# Mutating a minibinder against an Allomuricauda response regulator

The target is a two-component response regulator from Allomuricauda.

Target sequence: MPKVKKLKSVLLIDDDEVTNYINTIILKKAGCFQEIHAYRDGRAALNFLSELIEKRKQLPEILLLDVNMPKMSGWEFMEEYGQLDRHYLQHTMVIMLSMSLNPDDQLKLVEYDLVKGFKNKPLSEETVHGLVEEYLLNKESHQS

Starting binder: MTEEERYRKYQKEMRQIRKAYNKYKKYKDEGNEEKEEKYLEILDELIEALMNGDYDVDIDFDD

Folding the sequences together gives this model.
């Protein structure tokens, strides 16, 4: 039986407490992460990331970010996220989450080179496994 | 099934989940363990249905 590869952590940012609850259950069932961090407030998530950088710690390998948040949209979050020390950001795969595909949001991928893609809500175990596989393939490509 | 039908069914299921979640949180915050457990079980059943794509689940519950 092949070993299931585990990443250290995933960061989930969504203002909707119910969606965070659902997605946390899905992430736990997928079994791909040692730690799951969930925030309802983009500012709080930015503070968490800044604290990790100040302590010279690794950021979460995967960041799942809701596009539609009322106080700070996912894209507004990315504006501030992109100002953080790029040395730490380069190993985080940022995926935007949406309830439905929106062509305008997909076009913004061109503007934000740190965003690697879009996924529909709700997550599935299959989607989570695919994201981890994609992350690992990208990591191998840069090392070879 | 079309993307519009999937979205509509997803929204219907989410209404039930939100109702159950709100009751679960209410009773958890109040320390009512019996009602907390009741709504957690309902919530878990609804979430499992969502994960399996079973949008025809309709669970009646009352306080």

All structures and binding effects described here come from computer prediction, not from measurement.

## Variant 1: isoleucine in place of Leu43, glycine in place of Glu48, alanine in place of Leu50

All three mutations lie in the binder's second helix. Leu43 rests against target Tyr21, Glu48 forms a salt bridge with target Lys29, and Leu50 contacts target Ile22 and Pro122.

Predicted affinity decreases, so the starting design remains the parent sequence, the best so far and the basis for the next variant. Ile43 still reaches target Tyr21, but Gly48 and Ala50 make no lasting contact, and binder Ile47 loses touch with that tyrosine. Reduced hydrophobic packing is a plausible cause, although the three mutations cannot be judged separately here.

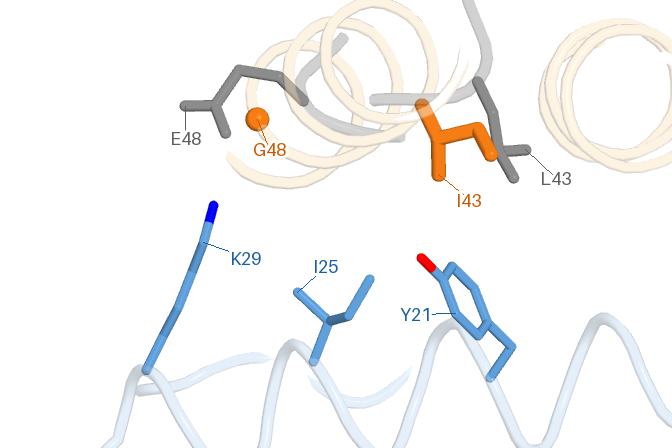
Isoleucine in place of Leu43 and glycine in place of Glu48, with old side chains gray, new ones orange, and target Tyr21, Ile25 and Lys29 blue. Throughout, dashed lines are the polar contacts of just the one model drawn; the text counts only contacts that most of the models share.

## Variant 2: arginine in place of Tyr10, alanine in place of Asp44, aspartate in place of Glu48

In the binder's first helix, Tyr10 lies against the target loop residues Met99, Lys121 and Pro122. In the second, Asp44 has no stable contact and Glu48 pairs with target Lys29.

This combination is predicted to weaken binding and is dropped. Arg10 touches target Asn120 and Pro122 but not Met99 or Lys121, while binder Met14 gains contact with Pro122. Neither Ala44 nor the shortened Asp48 engages the target. A flexible, charged arginine may cover these loops less well than an aromatic ring, though it is not tested alone.

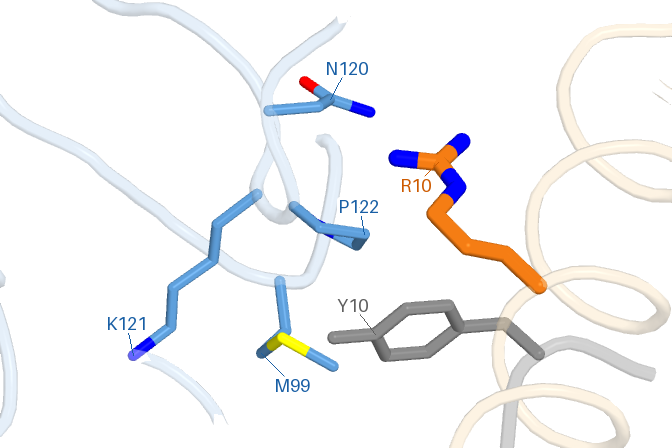
Arginine in place of Tyr10, shown with target Met99, Asn120, Lys121 and Pro122.

## Variant 3: arginine in place of Lys25

Lys25, in the binder's first helix, makes a salt bridge with target Glu17.

Predicted affinity is essentially unchanged, and the parent keeps its lysine. Arg25 preserves the positive charge but only grazes Glu17, which suggests that a close ion pair here contributes little.

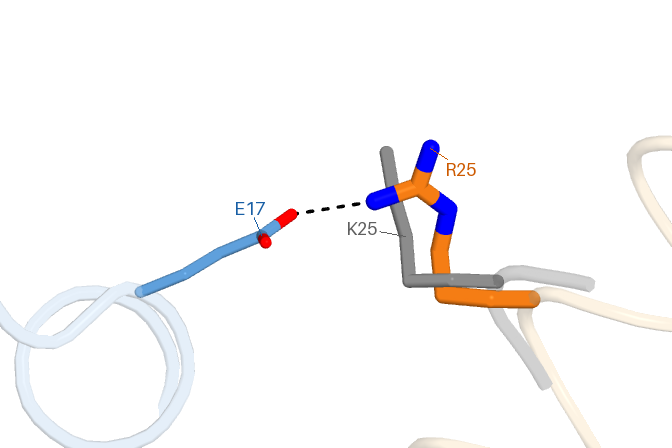
Arginine in place of Lys25, shown with target Glu17.

## Variant 4: phenylalanine in place of Tyr7, tryptophan in place of Tyr24, alanine in place of Asp29

These mutations all fall in the binder's first helix. Tyr7 contacts target Met99, whereas Tyr24 and Asp29 have no consistent partner on the target.

The modelled interaction gets stronger, and this variant becomes the parent sequence. Phe7 keeps the contact with Met99, and Ala29 stays off the interface. Trp24 now reaches target Tyr21. That added aromatic packing is a candidate explanation, but this variant alone cannot assign the credit.

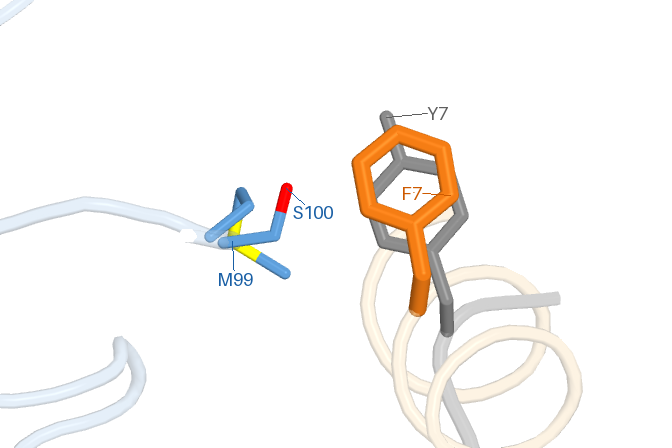
Phenylalanine in place of Tyr7, shown with target Met99 and Ser100.

## Variant 5: tyrosine in place of Trp24

This mutation restores the original residue at binder position 24, where the tryptophan leans on target Tyr21. Phe7 and Ala29 stay.

The reversal is expected to hurt, so Trp24 is retained. Tyr24 again fails to hold a contact with the target. Because only one residue changes, this comparison does support a contribution from the tryptophan, probably because its larger ring system spans a gap that tyrosine cannot.

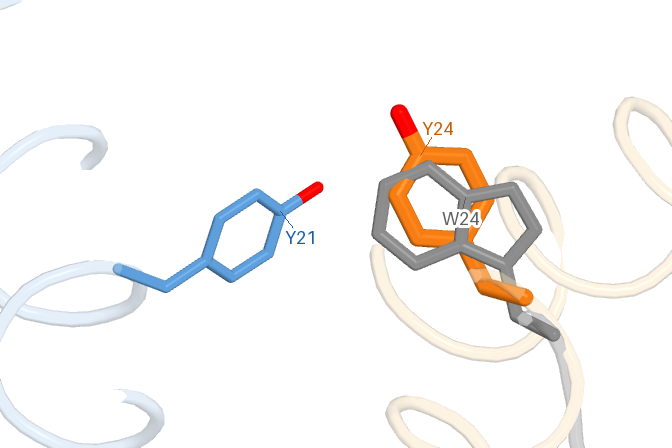
Tyrosine in place of Trp24, shown with target Tyr21.

## Variant 6: tyrosine in place of Arg6, leucine in place of Ile17, glutamine in place of Arg18

Along the binder's first helix, Arg6 brushes target Asn120, Lys121 and Pro122, and Ile17 sits against target Ile22. Arg18 both forms a salt bridge with target Asp16 and contacts target Val18.

Predicted affinity decreases sharply, and the parent stands. Tyr6 only skims Lys121 and Pro122, and Leu17 still meets Ile22. Gln18 keeps the Val18 contact but, being neutral, cannot make the salt bridge. That loss is the most visible change and a reasonable suspect, though either of the other mutations could contribute.

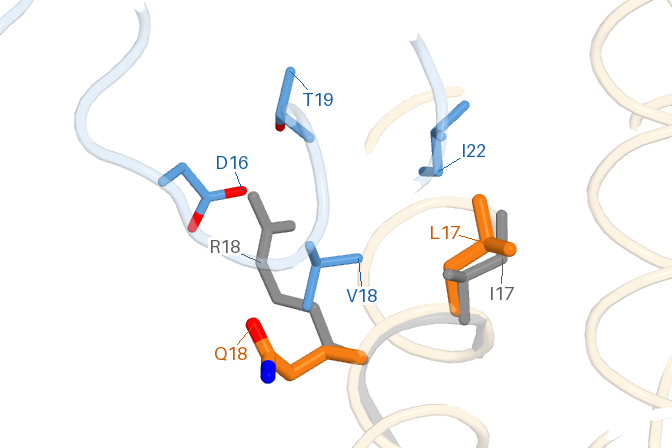
Glutamine in place of Arg18 and leucine in place of Ile17, shown with target Asp16, Val18, Thr19 and Ile22.

## Variant 7: phenylalanine in place of Tyr21

The binder has its own Tyr21, in the first helix. It hydrogen-bonds to target Glu17 and lies against target Glu17, Val18 and Tyr21.

The two sequences are about level by the score, so the tyrosine stays. Phe21 lacks the hydroxyl and loses the hydrogen bond, but it keeps the packing, and binder Lys25 now also packs against Glu17. The ring appears to matter more than its hydroxyl.

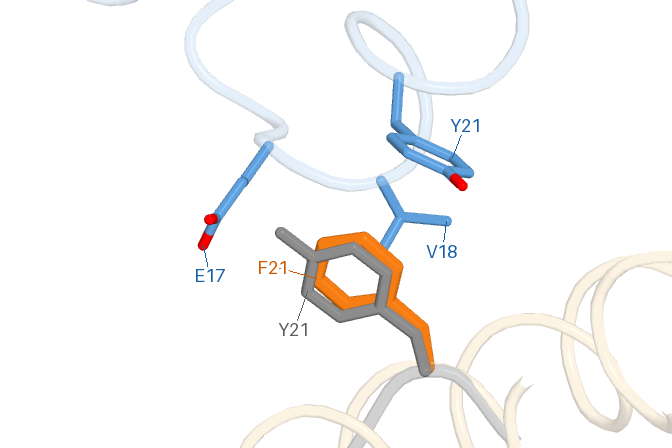
Phenylalanine in place of binder Tyr21, shown with target Glu17, Val18 and Tyr21.

## Variant 8: histidine in place of Arg6

In this parent, binder Arg6 makes only glancing contact with target Asn120, Lys121 and Pro122.

The mutation is expected neither to help nor to hurt, and it is not kept. The shorter His6 has no persistent contact with the target. Presumably the arginine offers little to lose in this pose.

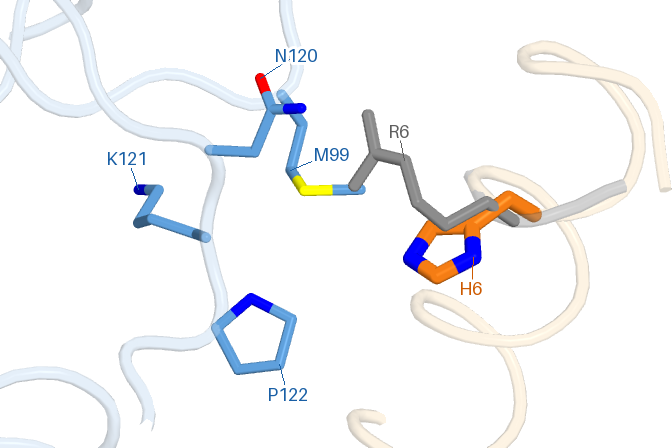
Histidine in place of Arg6, shown with target Met99, Asn120, Lys121 and Pro122.

## Variant 9: arginine in place of Lys25

The mutation from variant 3 returns, now in the parent carrying Phe7, Trp24 and Ala29. Binder Lys25 still pairs with target Glu17.

The modelled interaction holds steady, and lysine remains. This time Arg25 does form the salt bridge. Similar outcomes with and without it suggest that this ion pair is a minor part of the interface.

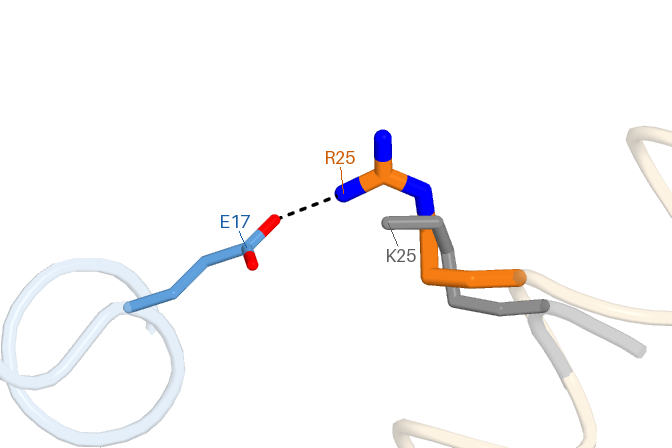
Arginine in place of Lys25 in the Trp24-containing parent, shown with target Glu17.

## Variant 10: glycine in place of Glu48

One mutation from variant 1 now appears alone. Binder Glu48 forms the salt bridge from the second helix to target Lys29.

Predicted affinity hardly moves, and the parent is unchanged. Gly48 makes no stable contact, so the bridge seems dispensable, as solvent-exposed ion pairs often are. This points toward positions 43 and 50 as the source of the loss in variant 1, although the parent differs between the two tests.

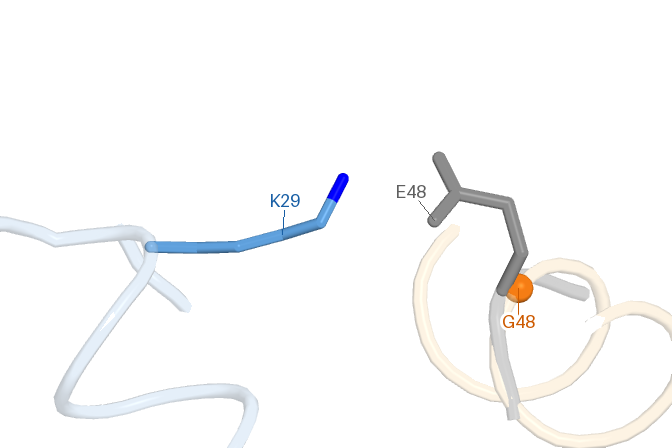
Glycine in place of Glu48, shown with target Lys29.

## Variant 11: alanine in place of Phe7

Phe7, near the start of the binder's first helix, rests its ring on target Met99.

Removing the ring is predicted to strengthen binding, and Ala7 enters the parent sequence. The alanine makes only slight contact with target Met99 and Ser100, but binder Gln11, one helical turn away, now settles against Met99. A small side chain may let the helix fit this loop better than a bulky one does. A residue that touches the target is not necessarily the best one for its position.

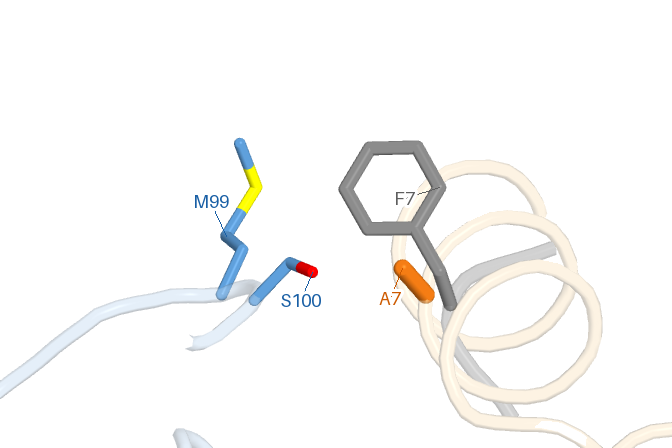
Alanine in place of Phe7, shown with target Met99 and Ser100.

## Variant 12: tyrosine in place of Asn22

Asn22 sits in the binder's first helix and has no regular contact with the target.

Predicted affinity increases, so Tyr22 is carried forward. Its ring reaches target Val18, which binder Arg18 and Tyr21 already touch. The gain probably comes from covering more of this nonpolar side chain, something the short, polar asparagine is poorly suited to do.

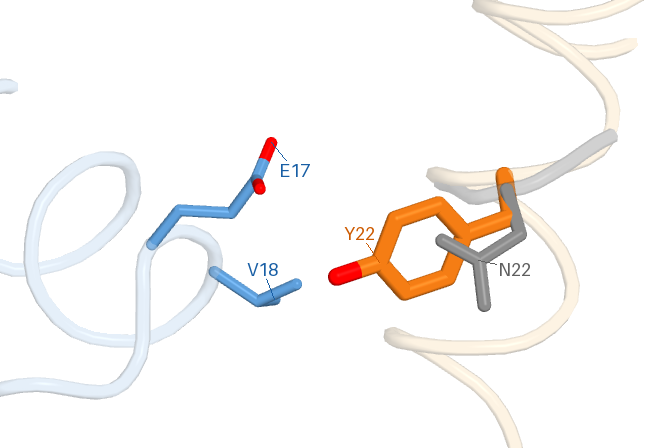
Tyrosine in place of Asn22, shown with target Glu17 and Val18.

## Variant 13: leucine in place of Glu3

Glu3, at the beginning of the binder's first helix, lightly brushes target Ser100, Leu101 and Asn120.

The variant is inferior by the score and is discarded. Leu3 does not engage the target, and contacts disappear elsewhere. Binder Arg6 loses the hydrogen bond it makes in this parent to the backbone of target Lys121, binder Tyr10 leaves Lys121, and binder Gln11 leaves target Met99. Glu3 may help position this end of the helix, but its own faint contacts do not explain how.

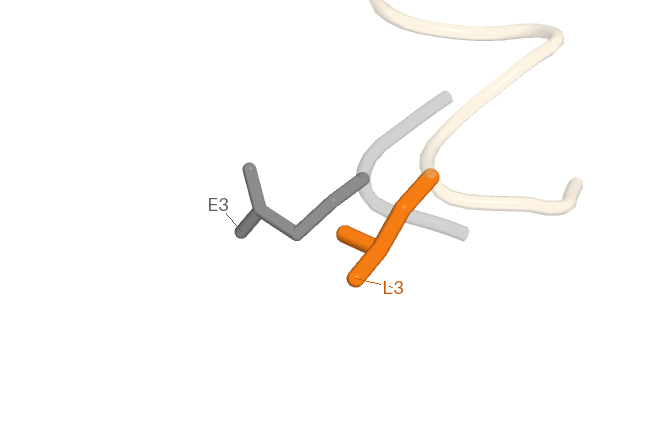
Leucine in place of Glu3, with the old binder laid onto the new pose and no target residue near enough to draw.

## Variant 14: histidine in place of Met51

Met51, in the binder's second helix, lies against target Ile26 and Lys29.

No real change in binding is predicted, and methionine stays. His51 keeps Ile26 and exchanges Lys29 for target Ile22, while binder Ile47 picks up target Ile25. The new packing may simply offset what is lost.

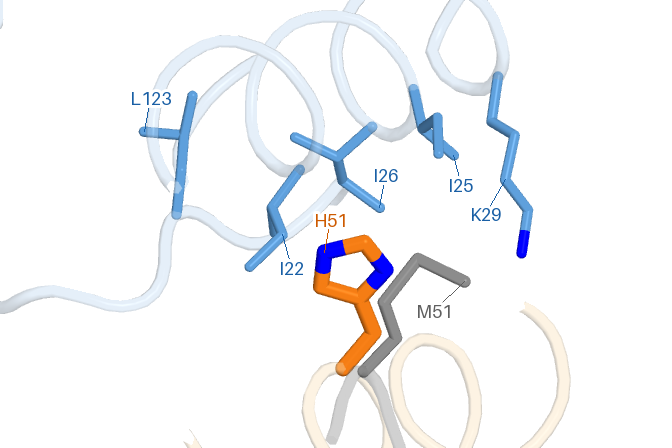
Histidine in place of Met51, shown with target Ile22, Ile25, Ile26, Lys29 and Leu123.

## Variant 15: tryptophan in place of Met14

Met14, in the binder's first helix, contacts target Ile22, as do binder Ile17, Ile47 and Leu50.

The modelled interaction gets much weaker, and the mutation is rejected. Trp14 touches target Thr19 as well as Ile22, but binder Arg6 loses its hydrogen bonds to the backbone of target Met99 and Lys121, along with its contact with target Asn120. The rigid indole is probably too large for this crowded spot and shifts the helix away from the loops.

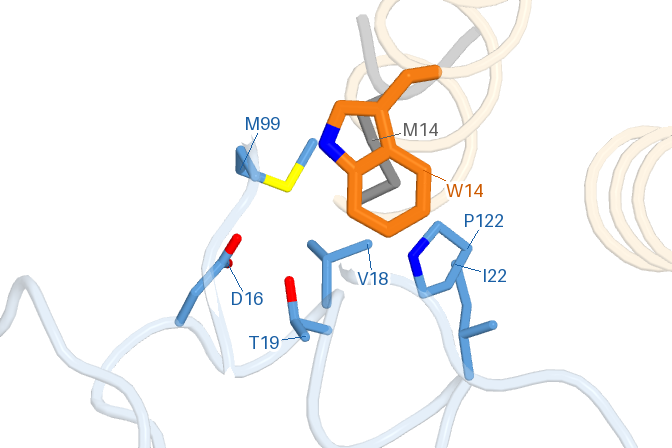
Tryptophan in place of Met14, shown with target Asp16, Val18, Thr19, Ile22, Met99 and Pro122.

## Variant 16: tyrosine in place of Arg18, arginine in place of Tyr21, valine in place of Met51

Binder Arg18 pairs with target Asp16 and touches Val18. Binder Tyr21 hydrogen-bonds to target Glu17 and covers Glu17, Val18 and Tyr21. In the second helix, Met51 meets target Ile26 and Lys29.

Together these mutations are predicted to weaken binding greatly, and the parent is kept. The binder cannot be placed reliably on the target, so no new contacts can be described. Losing both a salt bridge and a well-packed ring could account for this, but no single mutation can be blamed.

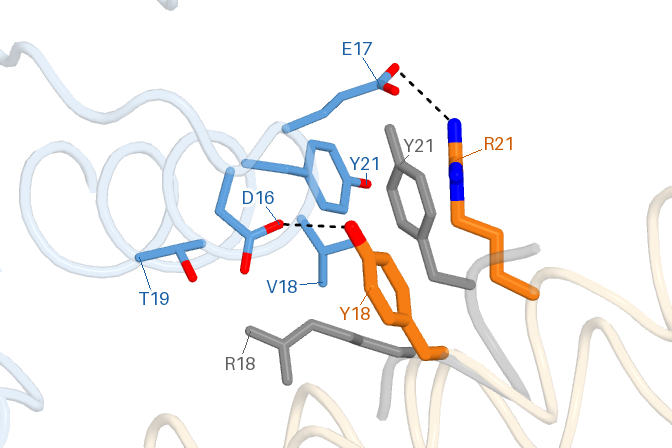
Arginine in place of binder Tyr21 and tyrosine in place of Arg18, shown with target Asp16, Glu17, Val18, Thr19 and Tyr21.

## The resulting design

The best design is variant 12, which is far superior to the start by the score and has a confidently predicted interface. It carries alanine in place of Tyr7, tyrosine in place of Asn22, tryptophan in place of Tyr24 and alanine in place of Asp29. The last of these is never tested alone.

Final binder: MTEEERARKYQKEMRQIRKAYYKWKKYKAEGNEEKEEKYLEILDELIEALMNGDYDVDIDFDD

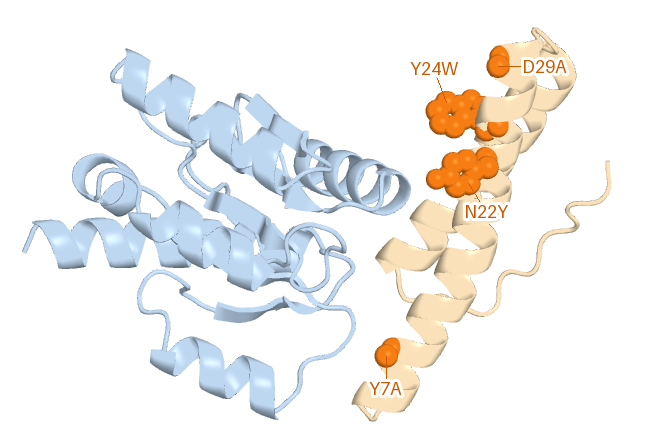
The whole final complex, with the target pale blue, the binder pale orange and side chains that differ from the start as orange spheres.

## What this target wants from a binder

The predictions favor broad nonpolar coverage of the target helix bearing Val18, Tyr21, Ile22 and Ile26. Binder Met14, Ile17, Ile47 and Leu50 gather around target Ile22, while Leu43 and Ile47 meet target Tyr21. Met51 covers target Ile26, with histidine a tolerated substitute. Aromatic residues extend this surface: tyrosine or phenylalanine at binder position 21, tyrosine at 22 and tryptophan at 24.

At the target loops around Met99 and Lys121, the predictions favor a small residue at binder position 7, which appears to let Gln11 reach Met99. They also favor keeping Glu3 over leucine. Binder Tyr10 packs against these loops and Arg6 hydrogen-bonds to their backbone in the final model, although histidine at position 6 is tolerated in an earlier parent.

Among the salt bridges, the one from binder Arg18 to target Asp16 looks most worth preserving. Both variants that replace this arginine fare much worse in prediction, though each carries other mutations. The bridges from binder Lys25 and Glu48 seem to matter little.

The predictions argue against tryptophan at binder position 14 and, less certainly, against trimming Leu50 or putting arginine in place of binder Tyr10 or Tyr21. Added bulk is expected to help where it reaches uncovered target surface, and to hurt where the interface is already crowded.